What Shapes an Antibody's Fit to a Ferredoxin Domain

The surface this antibody covers is made of cysteine-bearing loops, the strands beside them and part of a helix, with greasy and charged side chains close together. It belongs to a (2Fe-2S) ferredoxin domain-containing protein from Bacillota.

Target: MTDLKICVGSACHLKGSYDVINIFKNCVQSRNAADEIEIKAAFCIGHCTEAVSVCFMDEIYSVNADTAENFFDDVVMSSLRS

Starting antibody Fv: VH: QVQLQESGPGLVAPSQSLSITCTVSGFSLTTYGVNWVRQPPGKGLEWLGMIWSGGSTTYNSALKSRLSISKDNSKSQVFLKMNSLHTDDTARYYCARDDMEGMGYWGQGTTVTVSS VL: DIVLTQSPASLSASVGETVTITCRASGNILGALAWYQQKQGKSPQLLVYYGSDLADGVPSRFSGSGSGTQYSLKINSLQPDDFGSYYCQHGFGGPDTFGGGTKLEIK

The predicted pose of the binder on its target:
Amino acid sequence: MTDLKICVGSACHLKGSYDVINIFKNCVQSRNAADEIEIKAAFCIGHCTEAVSVCFMDEIYSVNADTAENFFDDVVMSSLRS
Amino acid sequence: QVQLQESGPGLVAPSQSLSITCTVSGFSLTTYGVNWVRQPPGKGLEWLGMIWSGGSTTYNSALKSRLSISKDNSKSQVFLKMNSLHTDDTARYYCARDDMEGMGYWGQGTTVTVSS
Amino acid sequence: DIVLTQSPASLSASVGETVTITCRASGNILGALAWYQQKQGKSPQLLVYYGSDLADGVPSRFSGSGSGTQYSLKINSLQPDDFGSYYCQHGFGGPDTFGGGTKLEIK
Repeated sequence: MTDLKICVGSACHLKGSYDVINIFKNCVQSRNAADEIEIKAAFCIGHCTEAVSVCFMDEIYSVNADTAENFFDDVVMSSLRS
Repeated sequence: QVQLQESGPGLVAPSQSLSITCTVSGFSLTTYGVNWVRQPPGKGLEWLGMIWSGGSTTYNSALKSRLSISKDNSKSQVFLKMNSLHTDDTARYYCARDDMEGMGYWGQGTTVTVSS
Repeated sequence: DIVLTQSPASLSASVGETVTITCRASGNILGALAWYQQKQGKSPQLLVYYGSDLADGVPSRFSGSGSGTQYSLKINSLQPDDFGSYYCQHGFGGPDTFGGGTKLEIK
């Protein structure tokens, strides 16, 4: 079980964080990853990014609603299948 | 090692302004944000606001009109200013680093008494 | 704005008992909840984050649980060192991020 953490404490990105979380929840179900990925909402990440801050396997990424599904496939699912 | 330390005036008269400095070490203010929290004697914790690593600020909406948070990255200092003090502003004031886990690193706090 | 309602406000218990403190959020906080312990005259210390993860050095007799709007902190086998105040906090920015606190007195 690997954590996928989305920052929700960023006032500048709060609305975007909710959208990204919902997209990731849909991705977990549609890719049958519920036994591999746990989605967690995190306090503010100390690193300010241009979009929603996402932490996966100790790396911080900047993700928005337009890129969230591609990020899930290209980073999260790719890492699980390597 | 991560440390935060508050320094404030101790005693302040009503209607005056409060200024508190949080001096940090063991981390960079360009990497982590800082929260301000206060605790009146015998009462609970009240979040006042925060400043991000990038310099944006967010405030407790009930206190927003009286609060200002700023920082000097090169001096490793965060500043809290509160205007128009009331006796109800008597409290211990803390700064704490903003982490994904919450606030894992707190200063010792500094007591501010608002009294004539 | 999300408001946390913490209960009970105070609690007395004997050493060795199990106690539970609850925290209810006015909206879904998606597990972004922390618990703090504050001993008399000291700064708060982080106990639990993400709703259920223990901070470094916290004894395993502490556990956090919950999801959505309902969260709990459980202390098994209460020790004399556990007395003090406990606070929950949500990670969704804005005012009133802390619960009202629970004062735990060891009988």

Every structure and binding outcome here comes from computation, and none from measurement. Numbering runs sequentially along each chain, without an antibody scheme. Each mutant is built on the running best and compared with it, and its changes are kept only if it takes over.

1. What does alanine do in place of heavy-chain Asp98? It is predicted to strengthen binding and becomes the running best. The aspartate lies against the target's Cys44, whereas alanine meets its Ile45, and heavy-chain Thr31, Gly33 and Ser53 gain backbone hydrogen bonds along the same loop. Removing a partly buried charge probably lets that loop settle closer.

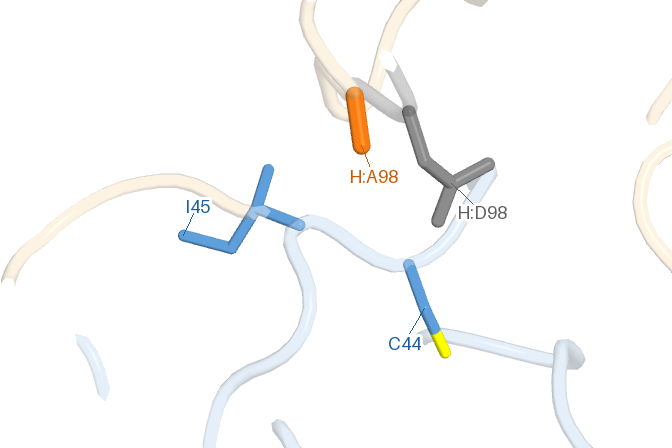
Alanine in place of heavy-chain Asp98 near target Cys44 and Ile45, with the old side chain gray, the new orange and the target blue. These views use one predicted model apiece and draw its polar contacts as dashes; the text follows the consensus of the predictions, so the two can differ.

2. What about glutamate in place of heavy-chain Trp52, with methionine in place of light-chain Leu30? Predicted binding stays about level, so neither is kept. Glutamate rests on the target's Gly46 as tryptophan does, and methionine preserves leucine's contacts with target Tyr18 and Ile21. Heavy-chain Ser53 gains a hydrogen bond to target His47, without evident benefit.

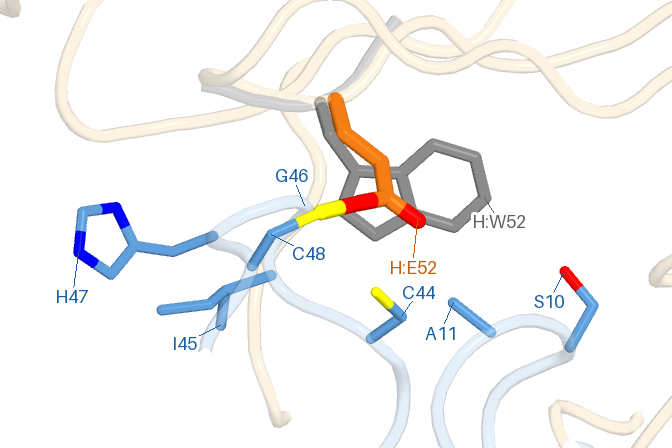
Glutamate in place of heavy-chain Trp52, beside the target loop from Cys44 to Cys48.

3. How does the light chain take threonine in place of Asn28, tyrosine in place of His90 and phenylalanine in place of Gly91? The mutant scores far below the running best, with no reliable placement on the target. The original histidine and glycine both skim target Phe43, so larger rings may crowd it, though no single change can be blamed.

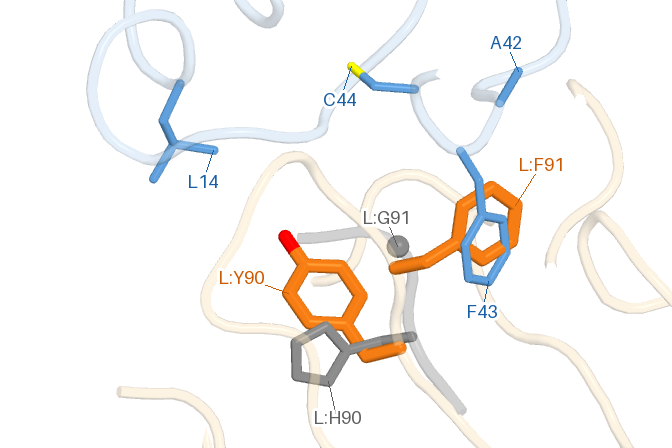
Light-chain tyrosine in place of His90 and phenylalanine in place of Gly91, overlaid on the earlier pose near target Ala42, Phe43 and Cys44.

4. What follows from phenylalanine in place of heavy-chain Gly33? It is predicted to weaken binding sharply. The ring reaches target Cys44 and Gly46, but glycine's backbone hydrogen bond to target Ile45 goes, as do those from heavy-chain Thr31 and Ser53. The bulk seems to pry the backbones apart.

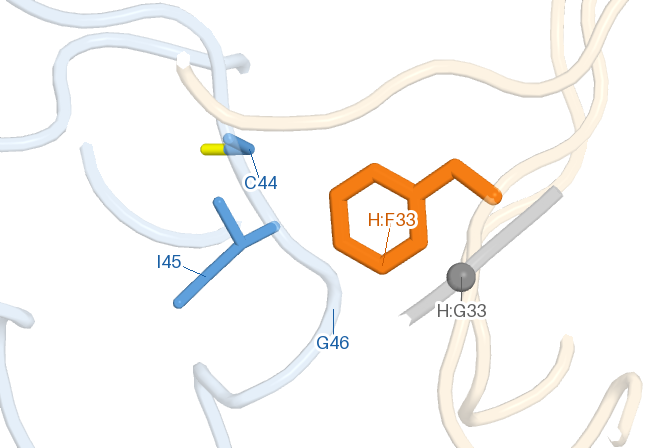
Phenylalanine in place of heavy-chain Gly33, with target Cys44, Ile45 and Gly46.

5. What does threonine in place of light-chain Asn28 do alone? It is predicted to diminish binding. Asn28 makes a hydrogen bond involving backbone with the target's Tyr18, which threonine only grazes. That loss plausibly explains this drop, but seems too little to explain the third mutant's collapse.

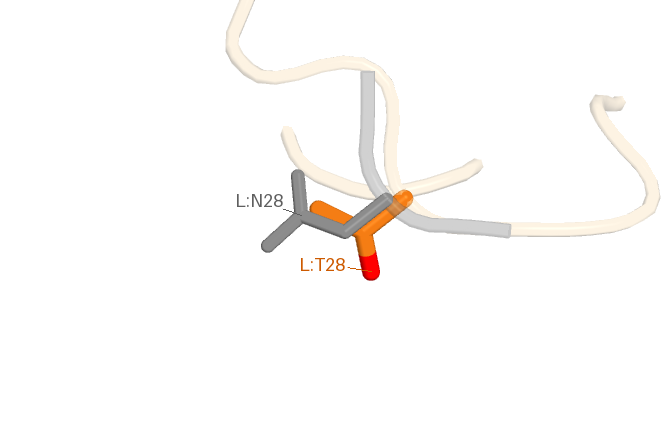
Threonine in place of light-chain Asn28, with no target residue near enough to draw.

6. Suppose the heavy chain takes glutamate in place of Trp52 and phenylalanine in place of both Met100 and Met103? This mutant scores above the running best and replaces it. Phe100 inherits methionine's contacts with target Ala42, Ile45, Cys55 and Ile60, and its backbone bond to target Phe43. A rigid ring may fill that hydrophobic patch better. Heavy-chain Glu52 still meets target Gly46, Phe103 makes no lasting contact, and Thr30 and Ser53 gain hydrogen bonds to target His47. The credit cannot be divided among the changes.

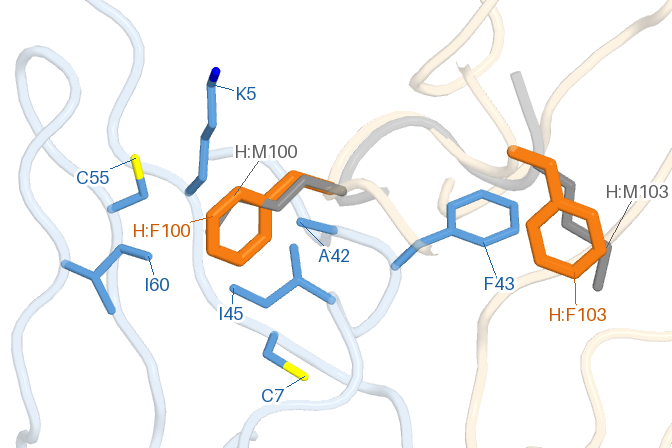
Phenylalanine in place of heavy-chain Met100 and Met103, with target Ala42, Phe43, Ile45, Cys55 and Ile60.

7. What comes of leucine in place of both heavy-chain Gly102 and light-chain Ala34? The pair is predicted to weaken binding greatly, and the complex has no dependable arrangement. Both small residues border the target's Phe43, so the leucines may take the space its ring needs.

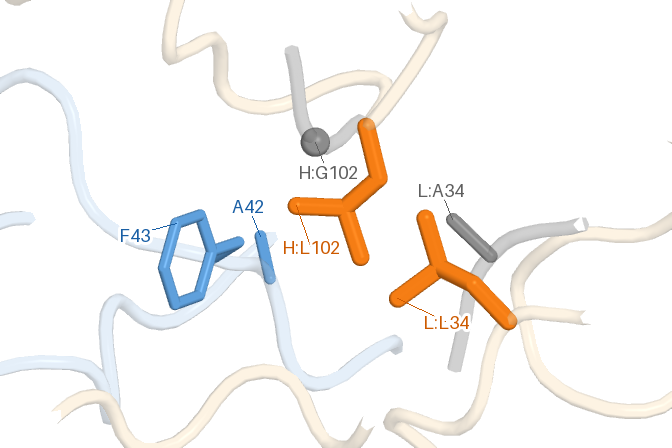
Leucine in place of heavy-chain Gly102 and light-chain Ala34, near target Ala42 and Phe43.

8. And alanine in place of heavy-chain Thr31, with isoleucine in place of light-chain Gly91 and tyrosine in place of light-chain Phe92? Together they score far below the running best. Alanine, like threonine, only brushes the target. Isoleucine presses on target Phe43 and gives up glycine's slight contact with target Val8 and Gly9, while tyrosine trades target Leu14 for Tyr18. Crowding at light-chain position 91 is again a suspect.

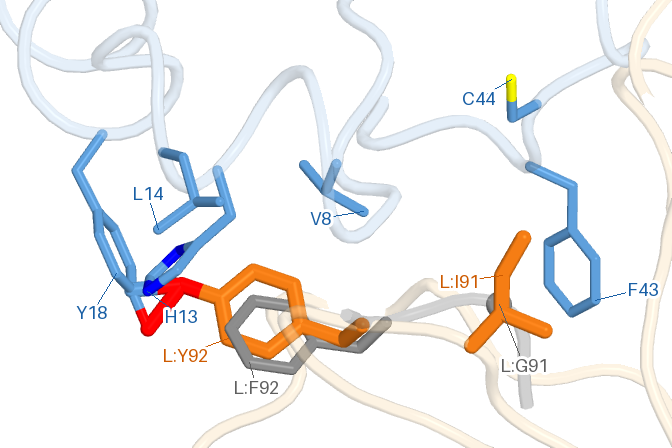
Light-chain isoleucine in place of Gly91 and tyrosine in place of Phe92, with target Val8, Leu14, Tyr18 and Phe43.

9. How does the heavy chain fare with leucine in place of Phe100 and tyrosine in place of Gly102? Predicted binding falls steeply, and no trustworthy pose emerges. Leucine offers less surface to the hydrophobic patch, and tyrosine adds bulk beside target Phe43. Either could contribute.

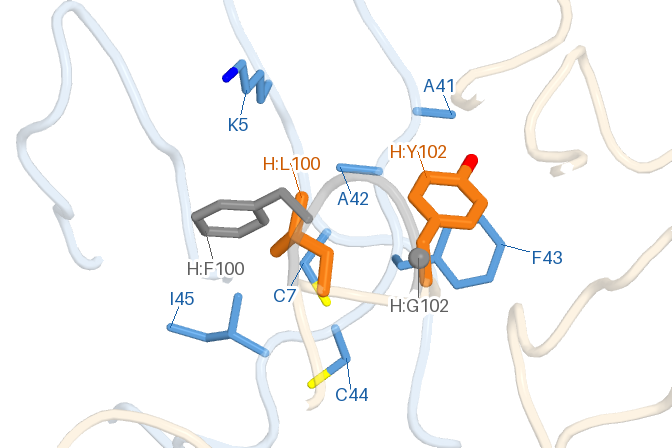
Heavy-chain leucine in place of Phe100 and tyrosine in place of Gly102, overlaid on the earlier pose near target Ala42, Phe43 and Ile45.

10. What of serine in place of heavy-chain Gly104, with threonine in place of light-chain Asp96? They are predicted to boost binding, and both are kept. Serine, like glycine, has no steady hold on the target. Threonine touches target Phe43 more lightly than aspartate, but removes a charge from beside that nonpolar ring, which may be the benefit. Light-chain Gly91 gains a backbone hydrogen bond to target Gly9, although heavy-chain Ala98 loses contact with target Ile45.

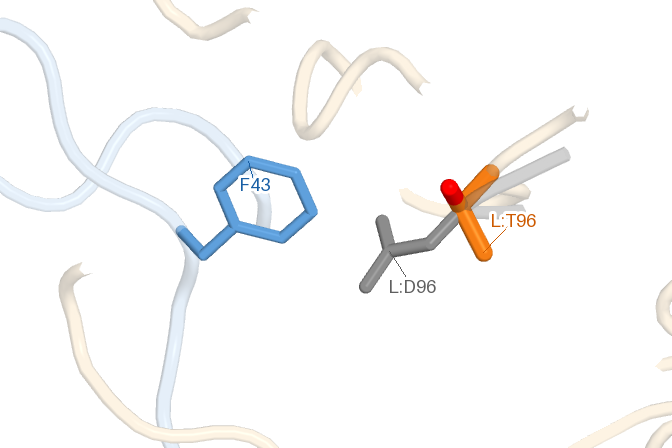
Threonine in place of light-chain Asp96, beside target Phe43.

11. What happens with glycine in place of heavy-chain Ser53, leucine in place of heavy-chain Phe103 and lysine in place of light-chain Gly93? The mutant scores far below the running best. Glycine keeps the backbone bond to target Gly46 but lacks serine's hydroxyl and its hold on target His47. Leucine loses a faint contact with target Phe43, and heavy-chain Glu101 loses its salt bridge to target Lys5. Lysine keeps the backbone bond to target Val8 and adds contact with Leu14, so the heavy-chain losses are the more visible explanation.

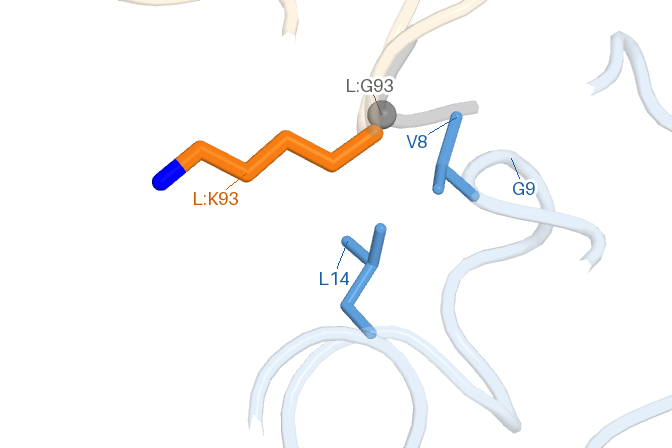
Lysine in place of light-chain Gly93, with target Val8, Gly9 and Leu14.

12. What is the effect of leucine in place of light-chain Ala32? It is predicted to diminish binding markedly. Alanine touches target Ala41, and leucine extends to Ala42 and Phe43 as well. However, light-chain Tyr50 loses target Ala42 and heavy-chain Ser53 stops lying against target His47, suggesting that leucine wedges the partners out of position.

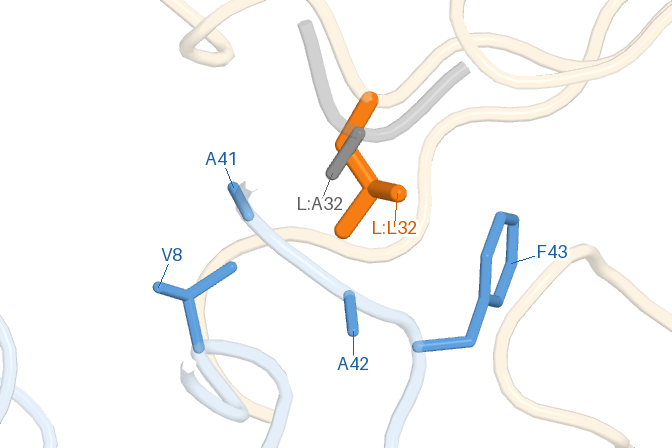
Leucine in place of light-chain Ala32, with target Ala41, Ala42 and Phe43.

13. Next door, what does asparagine do in place of light-chain Gly31? It is predicted to strengthen binding and joins the running best. Glycine skims target Ala41, while asparagine makes no lasting contact, so the effect seems indirect. Heavy-chain Phe100 now reaches the target's Ser53 and Val54, and light-chain Leu30 reaches target Ala41, while light-chain Ala32 and Tyr50 give up contacts. The antibody may be seated a little differently.

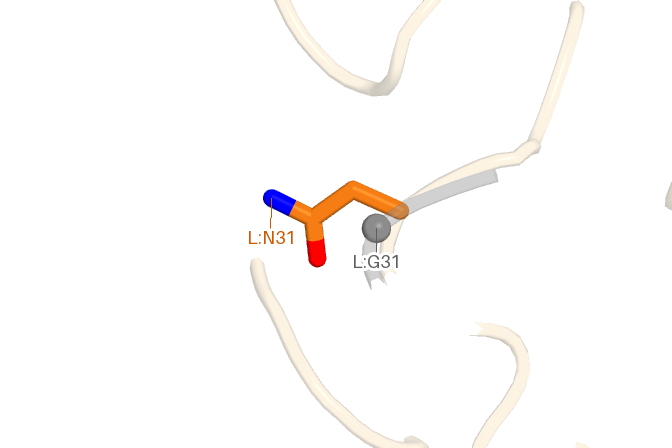
Asparagine in place of light-chain Gly31, with no target residue near enough to draw.

14. How does glutamine serve in place of heavy-chain Phe100? It scores below the running best. The backbone bond to target Phe43 survives, as do contacts with target Ala42 and Cys55, but those with Lys5, Ile45, Ser53, Val54 and Ile60 vanish. A polar amide appears ill suited to this largely greasy patch.

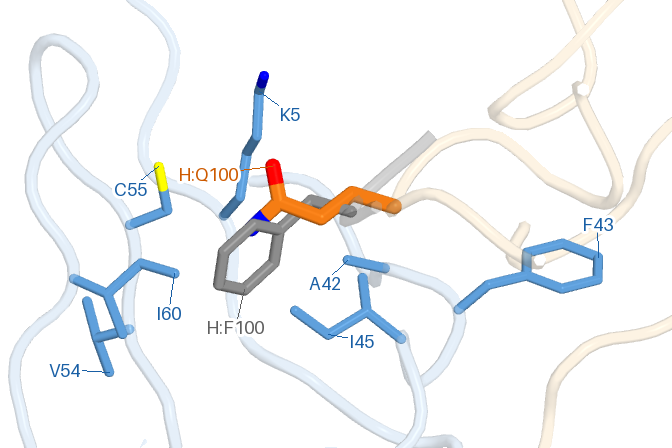
Glutamine in place of heavy-chain Phe100, with target Ala42, Ile45, Val54, Cys55 and Ile60.

15. What about proline in place of light-chain Gly93? It is predicted to weaken binding severely. Glycine's backbone bond to target Val8 disappears, and proline merely grazes target Tyr18. Proline has no amide hydrogen to donate and restricts the loop's shape, either of which could explain the loss.

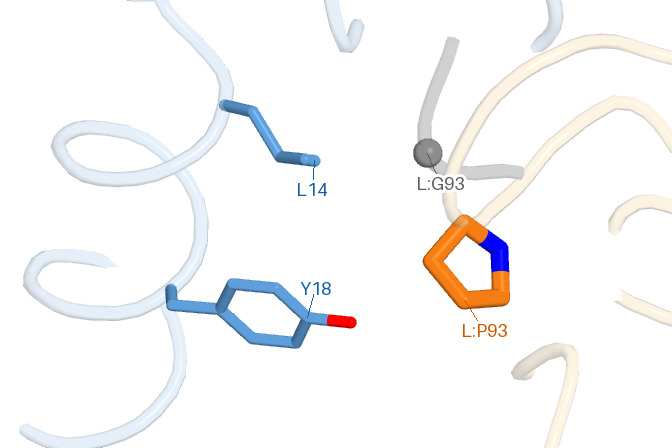
Proline in place of light-chain Gly93 near target Leu14 and Tyr18, with the old binder overlaid on the new pose.

16. What does leucine in place of heavy-chain Phe100 do alone? It is predicted to diminish binding. Leucine holds target Ala42, Ile45 and Cys55 but misses Lys5, Ser53, Val54 and Ile60, so reach seems to matter along with hydrophobicity. This milder drop points to heavy-chain Tyr102 as an added burden in the ninth mutant.

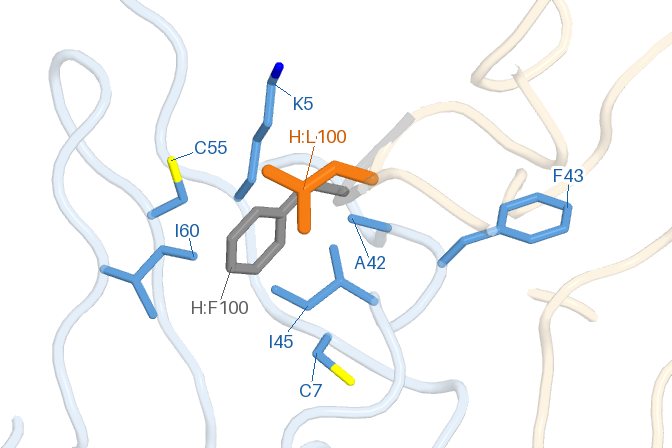
Leucine in place of heavy-chain Phe100, with target Lys5, Ala42, Ile45, Cys55 and Ile60.

17. How does the light chain respond to glutamate in place of Gln89 and leucine in place of Gly91? The mutant scores far below the running best. Glutamate brings a charge near target Phe43 and loosens glutamine's contact with it. Leucine leans on that ring and forfeits the backbone bond to target Gly9. Both are plausible costs.

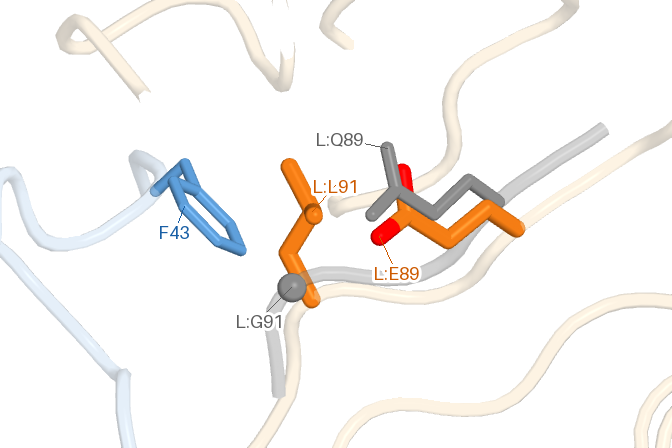
Light-chain glutamate in place of Gln89 and leucine in place of Gly91, beside target Phe43.

18. What results from isoleucine in place of heavy-chain Thr31 and alanine in place of light-chain Phe92? The pair is predicted to weaken binding. Isoleucine retains the backbone bond to target His47, though heavy-chain Thr30 loses its own. Alanine cannot cover target Val8, Leu14 and Tyr18 as the ring does, which is the likelier cause.

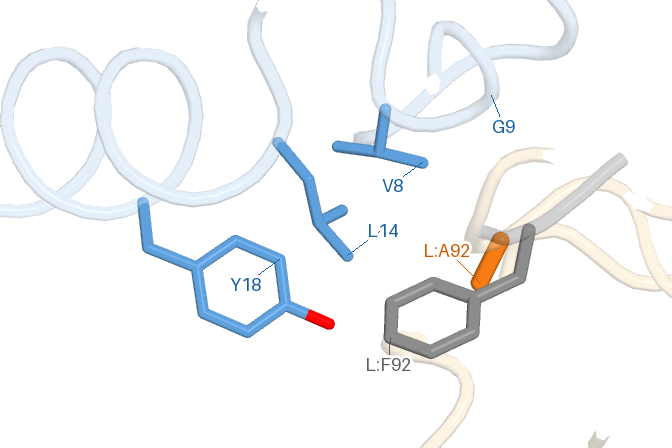
Alanine in place of light-chain Phe92, with target Val8, Gly9, Leu14 and Tyr18.

The best design overall is the thirteenth mutant, which scores far above the start and has a confidently modelled interface. It carries heavy-chain Glu52, Ala98, Phe100, Phe103 and Ser104, with light-chain Asn31 and Thr96.

Final design: VH: QVQLQESGPGLVAPSQSLSITCTVSGFSLTTYGVNWVRQPPGKGLEWLGMIESGGSTTYNSALKSRLSISKDNSKSQVFLKMNSLHTDDTARYYCARADFEGFSYWGQGTTVTVSS VL: DIVLTQSPASLSASVGETVTITCRASGNILNALAWYQQKQGKSPQLLVYYGSDLADGVPSRFSGSGSGTQYSLKINSLQPDDFGSYYCQHGFGGPTTFGGGTKLEIK

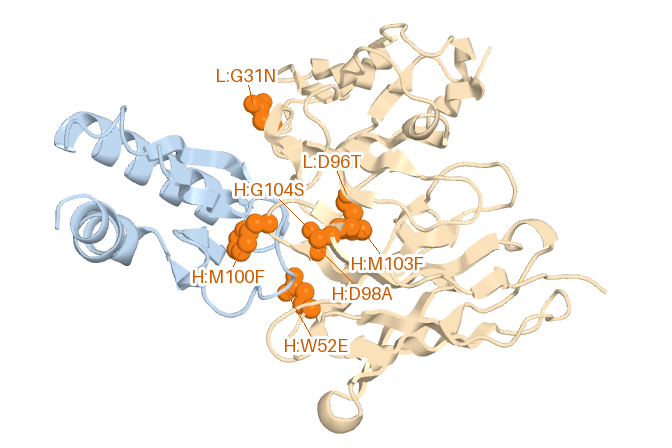
The final complex, with the target pale blue, the binder pale orange and side chains that differ from the start as orange spheres.

So what does this target want? The predictions favor an aromatic ring at heavy-chain position 100, spanning target Ala42, Ile45, Val54, Cys55 and Ile60, and probably another at light-chain position 92, over target Val8, Leu14 and Tyr18. They favor close backbone pairing, with heavy-chain Gly33 and Ser53 against the target loop from Ile45 to His47, and light-chain Gly91 and Gly93 against target Gly9 and Val8. Light-chain asparagines are preferred at 28 and 31, and the modelled interface includes salt bridges from heavy-chain Glu101 to target Lys5 and from light-chain Asp53 to target Lys40.

Around target Phe43 and Ile45, the predictions favor room and neutral side chains, as at heavy-chain 98 and probably light-chain 89 and 96. They disfavor proline at light-chain 93 and bulk at heavy-chain 33 or light-chain 32. Bulk also looks risky at heavy-chain 102 and light-chain 34 and 91, although that evidence comes only from combined changes.